Student: The target is a DUF2267 domain-containing protein from Salinisphaera, possibly just one domain of it: MQTETLTAAVHNSCPDLDAQRVAQCTLITLDALGEHLSTETGDRVASGLPDDAAGALRSGSRRADTTGESVKIGVFLDKVRTRTELPPEQADSLTYAVAITLAHMLDESRVQLLRDRLPSELDRLFRD

The starting design is a 91-residue minibinder: NDAFDRFLRELEERIRARMGRMDEDDFVILVYRMAFRNRVQIPRKSSTDEGDRRVYEFILRQGDSEGVVVLVFRRDGDREILEEVRVRRLN

Structure prediction before any mutation:
């Protein structure tokens, strides 16, 4: 799947944002998600993504400070809200749209890797 | 729009079948997942704390069709329990 297809799918869930803003905020969200993955896991997941999305996820994983402790979904949502500077409900909608789009784009083995390696609570974004 | 009406009915059925079995975050994710699978947009989501309750409202759109989902959660100790579901067509 190409980057345009990923951002179009996210945009369908966030129709009140313009497409260029959605594309930018999608990358911010992927970067933020990467911070909760090891560099190794980040690289493995990113290898299934288009170049811009892969770069964002890898960039986050290079800053990763994961300890294996749980991370509440609300804490992750606050990170995205802050970094995108979107109104909170729009940022939340974007976050869910990105997670769900990733779950459809990635093959099952990479989705399972996310479920296994994300901190507890965040892995629920990728559960069926 | 027959597809949208079927989507609303199916969404309500899946939420009601899971009352008491899932937490707040799981239900929010379920709404987004089902909307995505059915090409339904969520142009607005809001949440409000009302005492020991949190109320979510999702505006759903597919083409010219619109609907609303309201989820009411009540806090019970460390858990948030889905207490009320309302799903209806707006137009």
């Amino acid at each position: 799947m190409q980057t345009e297809t990923l951002t179009a799918a996210v945009h369908n869930s966030c129709p009140d944002l313009d497409a260029q803003r959605v594309a930018q905020c999608t990358l911010i969200t992927l970067d933020a998600l990467g911070e909760h993955l090891s560099t190794e896991t980040g690289d493995r997941v990113a290898s299934g993504l288009p170049d811009d999305a892969a770069g964002a996820l890898r960039s986050g994983s290079r800053r990763a400070d994961t300890t294996g402790e749980s991370v509440k979904i609300g804490v992750f949502l606050d990170k995205v809200r802050t970094r995108t500077e979107l109104p909170p409900e729009q940022a939340d909608s974007l976050t869910y749209a990105v997670a769900i789009t990733l779950a459809h784009m990635l093959d099952e083995s990479r989705v399972q890797l996310l479920r296994d390696r994300l901190p507890s609570e965040l892995d629920r974004l990728f559960r069926d | 729009n027959d597809a949208f009406d079927r989507f609303l009915r199916e969404l309500e059925e899946r939420i009601r079948a899971r009352m008491g079995r899932m937490d707040e975050d799981d239900f929010v994710i379920l709404v987004y997942r089902m909307a995505f699978r059915n090409r339904v947009q969520i142009p607005r989501k809001s949440s409000t704390d009302e005492g020991d309750r949190r109320v979510y409202e999702f505006i759903l759109r597919q083409g010219d069709s619109e609907g609303v989902v309201v989820l009411v959660f009540r806090r019970d100790g460390d858990r948030e329990i889905l207490e009320e579901v309302r799903v209806r067509r707006l137009n």

Where do they meet?

Tutor: The binder's second helix lies against target residues S93, Y96, I100 and H104, with its acidic end near the target's R124. The following loop and strand reach the target's N12, P15, E89 and D92. All structures and outcomes here come from a prediction model, and real binding may differ.

Student: The first candidate is D23->A + D26->R + R33->Y + S46->P. The binder's D23 and D26 form salt bridges with target R124, R33 hydrogen-bonds to the backbone of target R127, and S46 grazes target E89. What happens?

Tutor: The predicted effect is strongly negative, and the model cannot place the binder reliably. Removing two acids and putting a positive charge beside R124 may be responsible, but the substitutions cannot be separated.

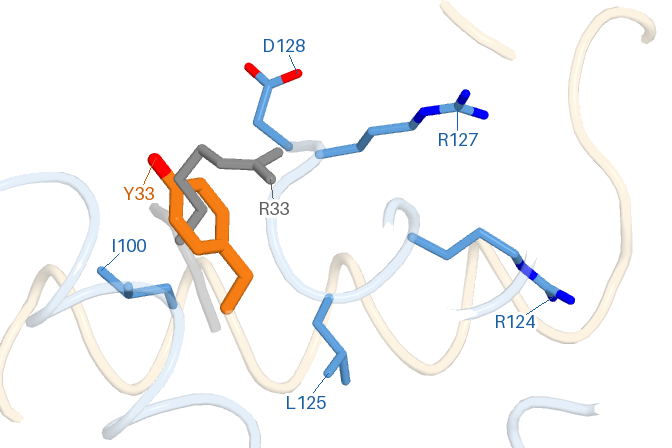
R33->Y near target I100, R124, R127 and D128, with the old side chain gray, the new one orange and target residues blue. Throughout, dashed lines are the polar contacts of just the one model drawn; only those that persist from model to model count as bonds in the text.

Student: What about D23->W alone, at that loop position paired with target R124?

Tutor: It is predicted to diminish binding. Tryptophan rests against R124 but forms no salt bridge, which suggests the charge matters.

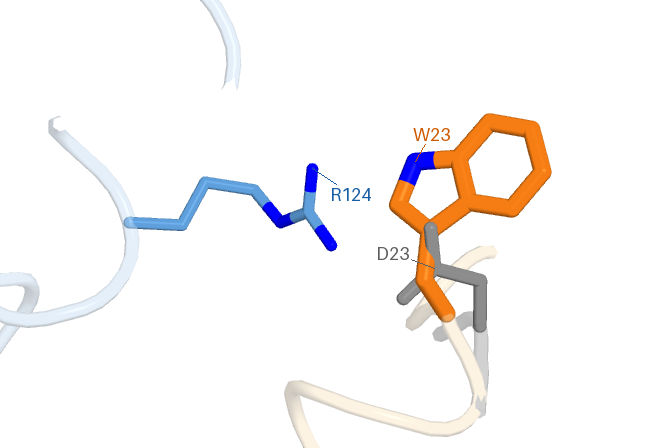
D23->W beside target R124.

Student: Next is I29->L + K45->Y. The helix residue I29 touches target Y96, R124 and L125, and the strand residue K45 pairs with target E89 and D92.

Tutor: The pair is predicted to be tolerated, with no real change, so the starting design remains the current lead. Leucine keeps the same neighbors, and tyrosine hydrogen-bonds to D92. The binder's R33 gains backbone hydrogen bonds while its S47 loses those to E89, so gains and losses may cancel.

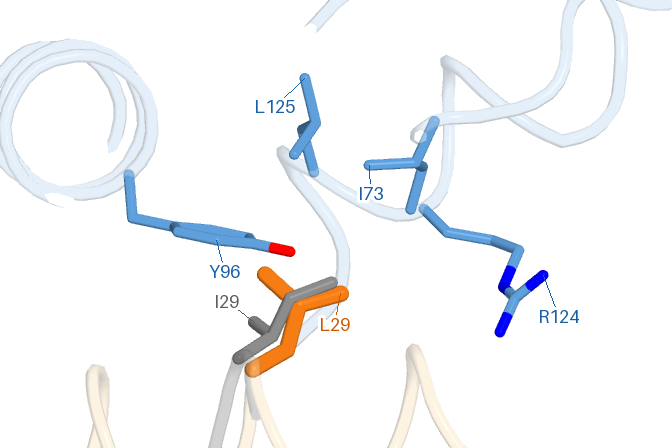
I29->L among target Y96, R124 and L125.

Student: And D23->E + R33->S + Q41->A + S47->Q? Besides the contacts of D23 and R33, this involves Q41, bonded to the backbone of target N12, and S47, bonded to target E89.

Tutor: The calculation strongly disfavors it. E23 keeps the salt bridge, but the other new side chains only brush the target. The lost hydrogen bonds probably outweigh a new backbone bond from binder I42 to target S13.

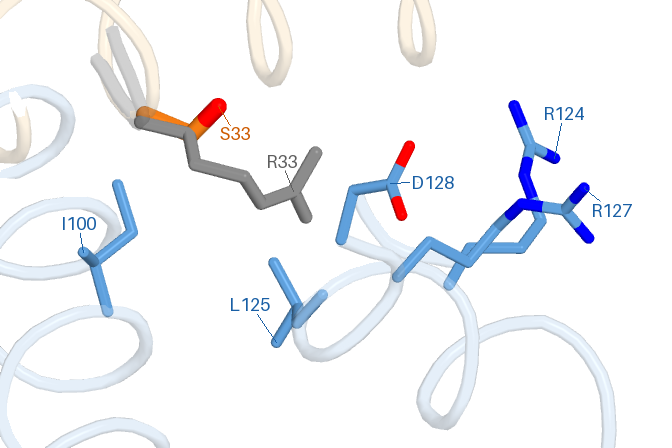
R33->S near target I100, R127 and D128.

Student: How about D23->S + D25->P + V28->I + F36->H? D23 and D25 pair with target R124, V28 touches target Y96, and F36 lies against target I100, T101 and H104.

Tutor: This is predicted to be very damaging. I28 still meets Y96, but both salt bridges go, with S23 offering only a hydrogen bond, and H36 loses T101. Lost charge and a more polar ring are both plausible causes.

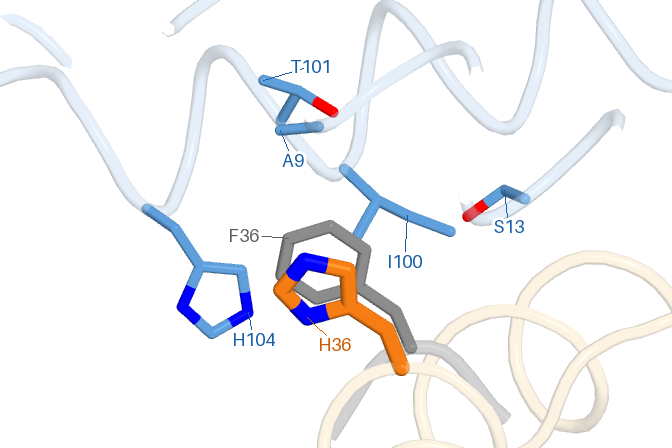
F36->H facing target I100, T101 and H104.

Student: What does Q41->R do? That loop glutamine bonds to target N12's backbone and leans on target P15.

Tutor: Its predicted effect is negative. Arginine hardly reaches either partner, and a new salt bridge from binder D26 to target R127 apparently fails to compensate. Glutamine's shorter, neutral side chain seems to fit better.

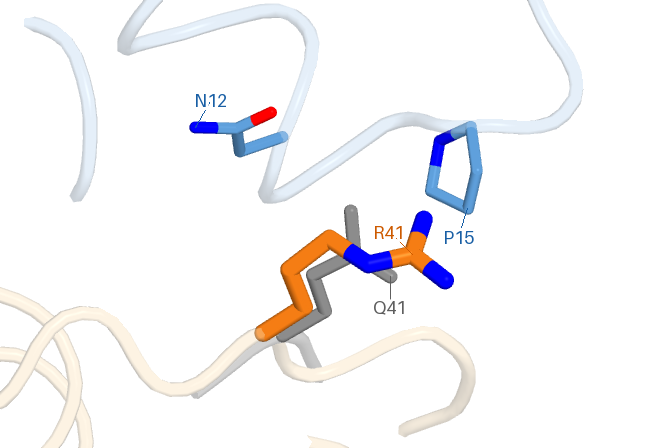
Q41->R beside target N12 and P15.

Student: And V28->I by itself, where the valine touches target Y96?

Tutor: That is predicted to boost binding, and it becomes the current lead. The contacts do not explain why: I28 only skims Y96, and although binder F36 gains target A97, binder D25 loses its salt bridge and Y32 its hydrogen bond to target S93.

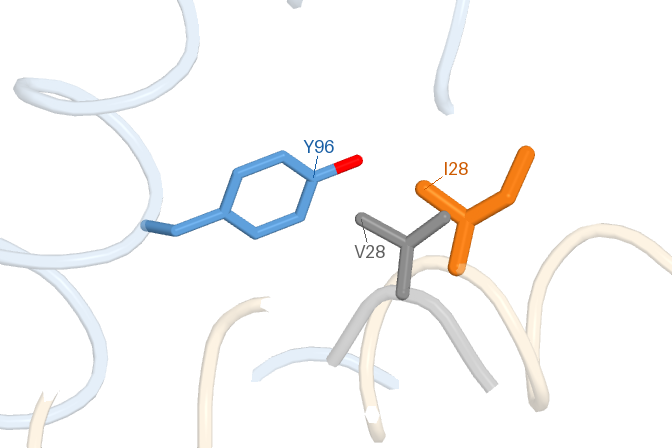
V28->I next to target Y96.

Student: On that lead comes D23->F + R33->Y + F36->H + R61->I. D23 pairs with target R124, R33 meets target I100 and R127, F36 touches target A9, A97 and I100, and R61 grazes target D16.

Tutor: The predicted effect is severely negative, leaving no trustworthy docked position. Losing a salt bridge, an arginine donor and a nonpolar ring together may be too much, though none can be singled out.

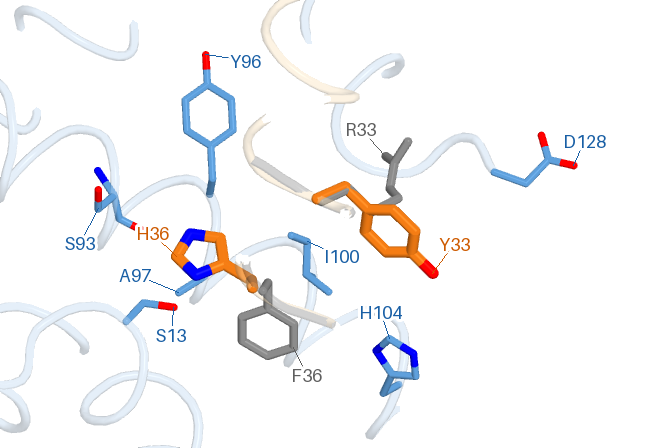
R33->Y + F36->H, with the variant laid onto the earlier design's pose, near target Y96, I100, H104 and D128.

Student: What if F36->M is the only change, at that patch of target A9, A97 and I100?

Tutor: The calculation disfavors it. Methionine keeps A97 and I100 and trades A9 for S13. A flexible chain presumably covers this surface less well than a flat, nonpolar ring.

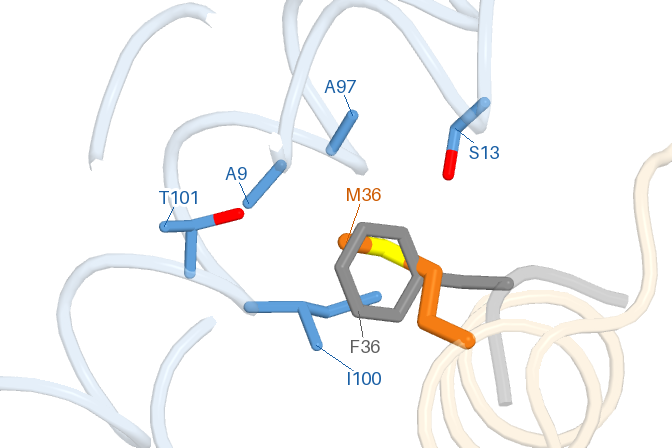
F36->M among target A9, S13, A97 and I100.

Student: Now I29->W + K45->H. In the current lead, I29 touches target Y96 and R124, while K45 sits near the like charge of target R81.

Tutor: It is predicted to diminish binding sharply. Tryptophan reaches target A99, I100 and L125 and bonds to the backbone of R124 and R127, but binder D26 and F36 lose contacts, and H45 makes little contact. The bulky ring may unsettle its neighbors, so new contacts alone guarantee nothing.

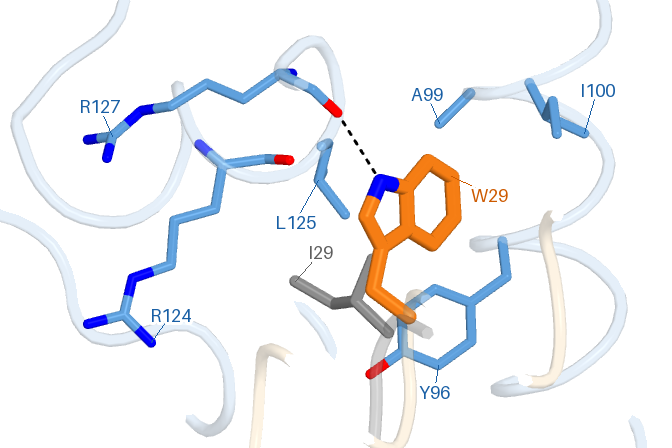
I29->W among target Y96, I100, R124, L125 and R127.

Student: What about Y32->F + R33->L + Q41->A + R44->H? Y32 lies on target S93 and Y96, R33 and Q41 bond to the target backbone at R127 and N12, and R44 brushes target E89.

Tutor: This combination is heavily disfavored by the calculation. F32 keeps its partners, and H44 has no lasting contact. L33 and A41 still touch the target but cannot hydrogen-bond through their side chains, which is the likeliest cost.

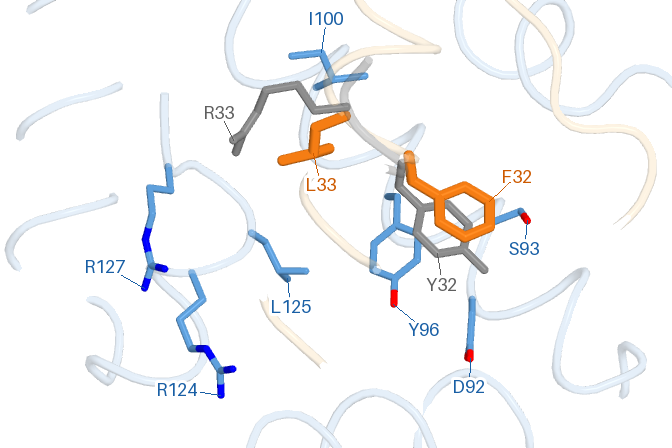
R33->L + Y32->F near target S93, Y96, I100 and R127.

Student: Then R39->E + P43->A, in the loop, where R39 grazes target N12 and P43 grazes target E89?

Tutor: They are predicted to be highly damaging. E39 makes no stable contact, and A43 only skims target P15 and D16. Such faint contacts explain little, though proline may have been holding the loop in shape.

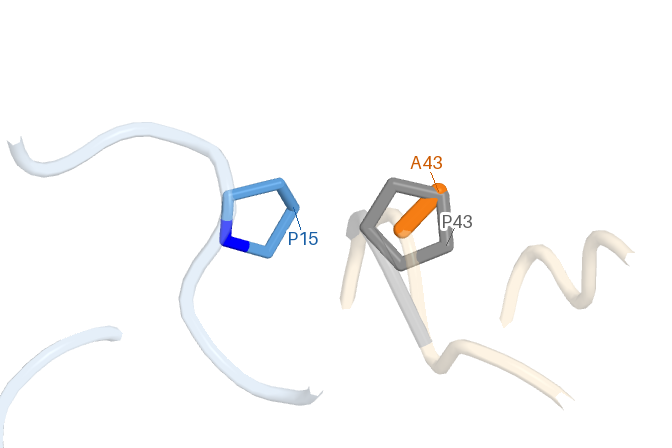
P43->A near target P15, with the old binder laid onto the new pose.

Student: How does Y32->F + T48->R fare? Y32 lies on target S93 and Y96, while T48, in the strand, has no lasting target contact.

Tutor: The predicted effect is positive, making this the current lead. F32 keeps both partners, and R48 stays off the target. Binder I28, I29 and F36 gain contact with target Y96, L125 and T101 respectively, though I29 loses R124 and F36 loses A9. The helix may settle better without the hydroxyl, but neither substitution is tested alone.

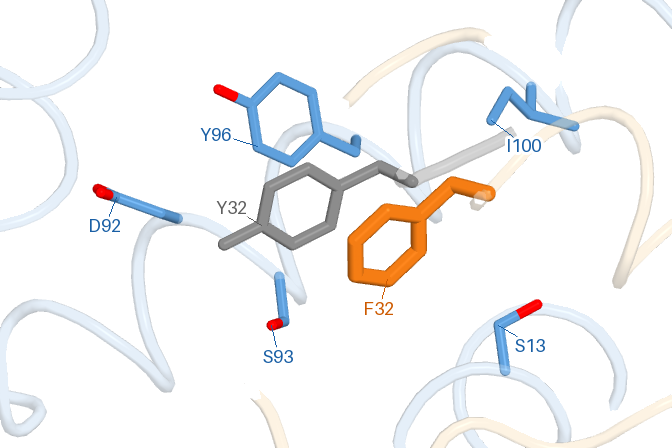
Y32->F against target S93 and Y96.

Student: Next, I28->A + I29->E. Both isoleucines touch target Y96, and I29 also meets target L125.

Tutor: The calculation disfavors this by a wide margin. A28 loses contact, and E29 forms salt bridges with target R124 and R127. The binder shifts, its D23 losing R124 and its F36 leaving T101 and H104. New charge pairs seem a poor replacement for nonpolar bulk here.

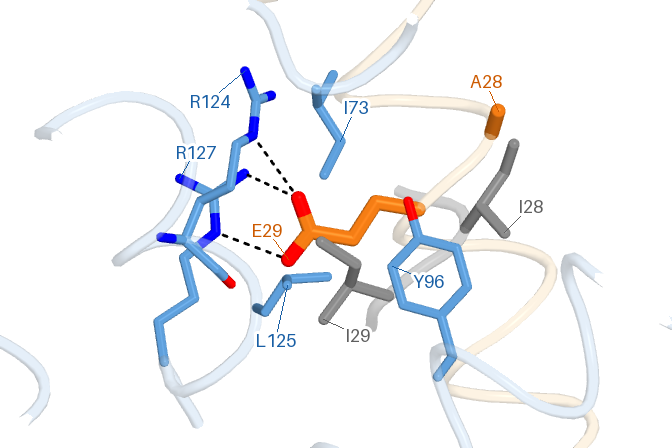
I29->E + I28->A near target Y96, R124, L125 and R127.

Student: And D23->E + D25->E + K45->M + V69->A? D23 pairs with target R124, D25 touches target I73, K45 pairs with target E89, and V69 is away from the interface.

Tutor: This is predicted to be advantageous and becomes the current lead. Both glutamates form salt bridges with R124, although E23 also nears the like-charged target E121. M45 lies against target D92 and S93, A69 stays off the target, and binder Q41 gains a hydrogen bond to N12. The longer acids may reach R124 more easily, but the credit belongs to the set.

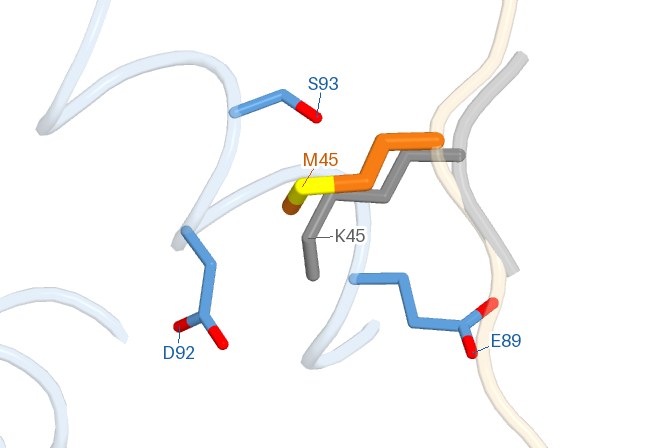
K45->M near target E89, D92 and S93.

Student: What about Q41->E + R61->Y? Q41 hydrogen-bonds to target N12 and leans on target P15, which R61 just brushes.

Tutor: The pair is predicted to diminish binding. E41 keeps only P15, and Y61 has no stable contact. Binder R37, I42 and P43 also lose their links to target D128, S13 and P15. Glutamate cannot donate a hydrogen bond as glutamine does, which may loosen the loop.

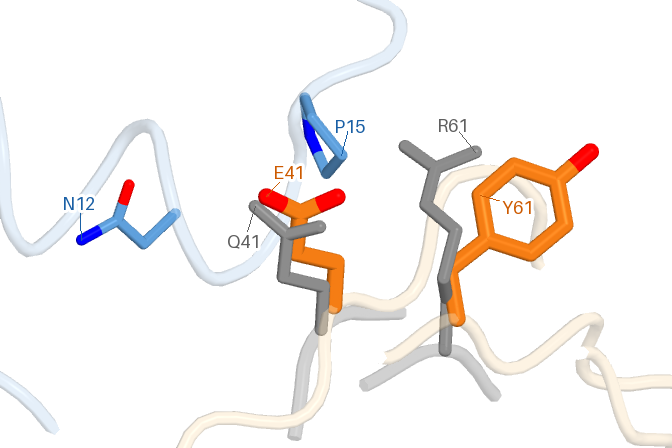
Q41->E + R61->Y near target N12 and P15.

Student: Which design comes out best overall?

Tutor: The one carrying D23->E + D25->E + V28->I + Y32->F + K45->M + T48->R + V69->A. It is very strongly favored over the start by the calculation, and its interface is confidently predicted: NDAFDRFLRELEERIRARMGRMEEEDFIILVFRMAFRNRVQIPRMSSRDEGDRRVYEFILRQGDSEGVAVLVFRRDGDREILEEVRVRRLN

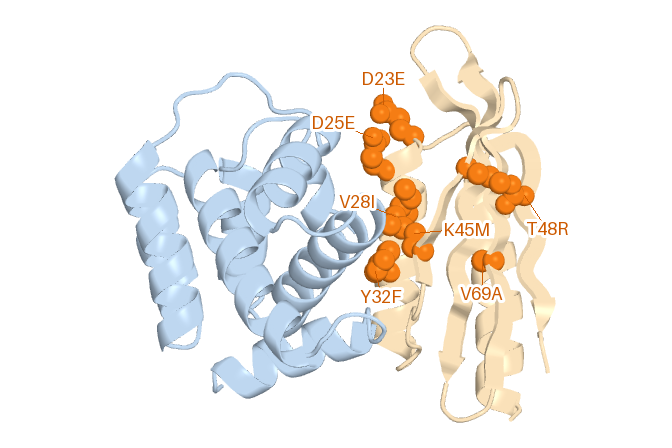
The whole final complex, with the target pale blue, the binder pale orange and side chains that differ from the start as orange spheres.

Student: So what does this target want from a binder?

Tutor: The predictions favor a helix with a nonpolar face: isoleucine at binder position 28, isoleucine or possibly leucine at 29, and phenylalanine at 32 and 36, covering target Y96, L125 and I100. At one end, they favor acids at 23, 25 and 26 around target R124. Further along, R33 bonds to the target's R127 backbone, R37 meets its H104 and D128, and Q41 supplies an amide for its N12. Position 45 appears not to need a charge.

They disfavor tryptophan at 23, methionine at 36 and arginine at 41, each tested alone. With less certainty, because the substitutions come in groups, they argue against replacing R33, shrinking 28, putting a charge or a large ring at 29, and disturbing the loop at R39 and P43.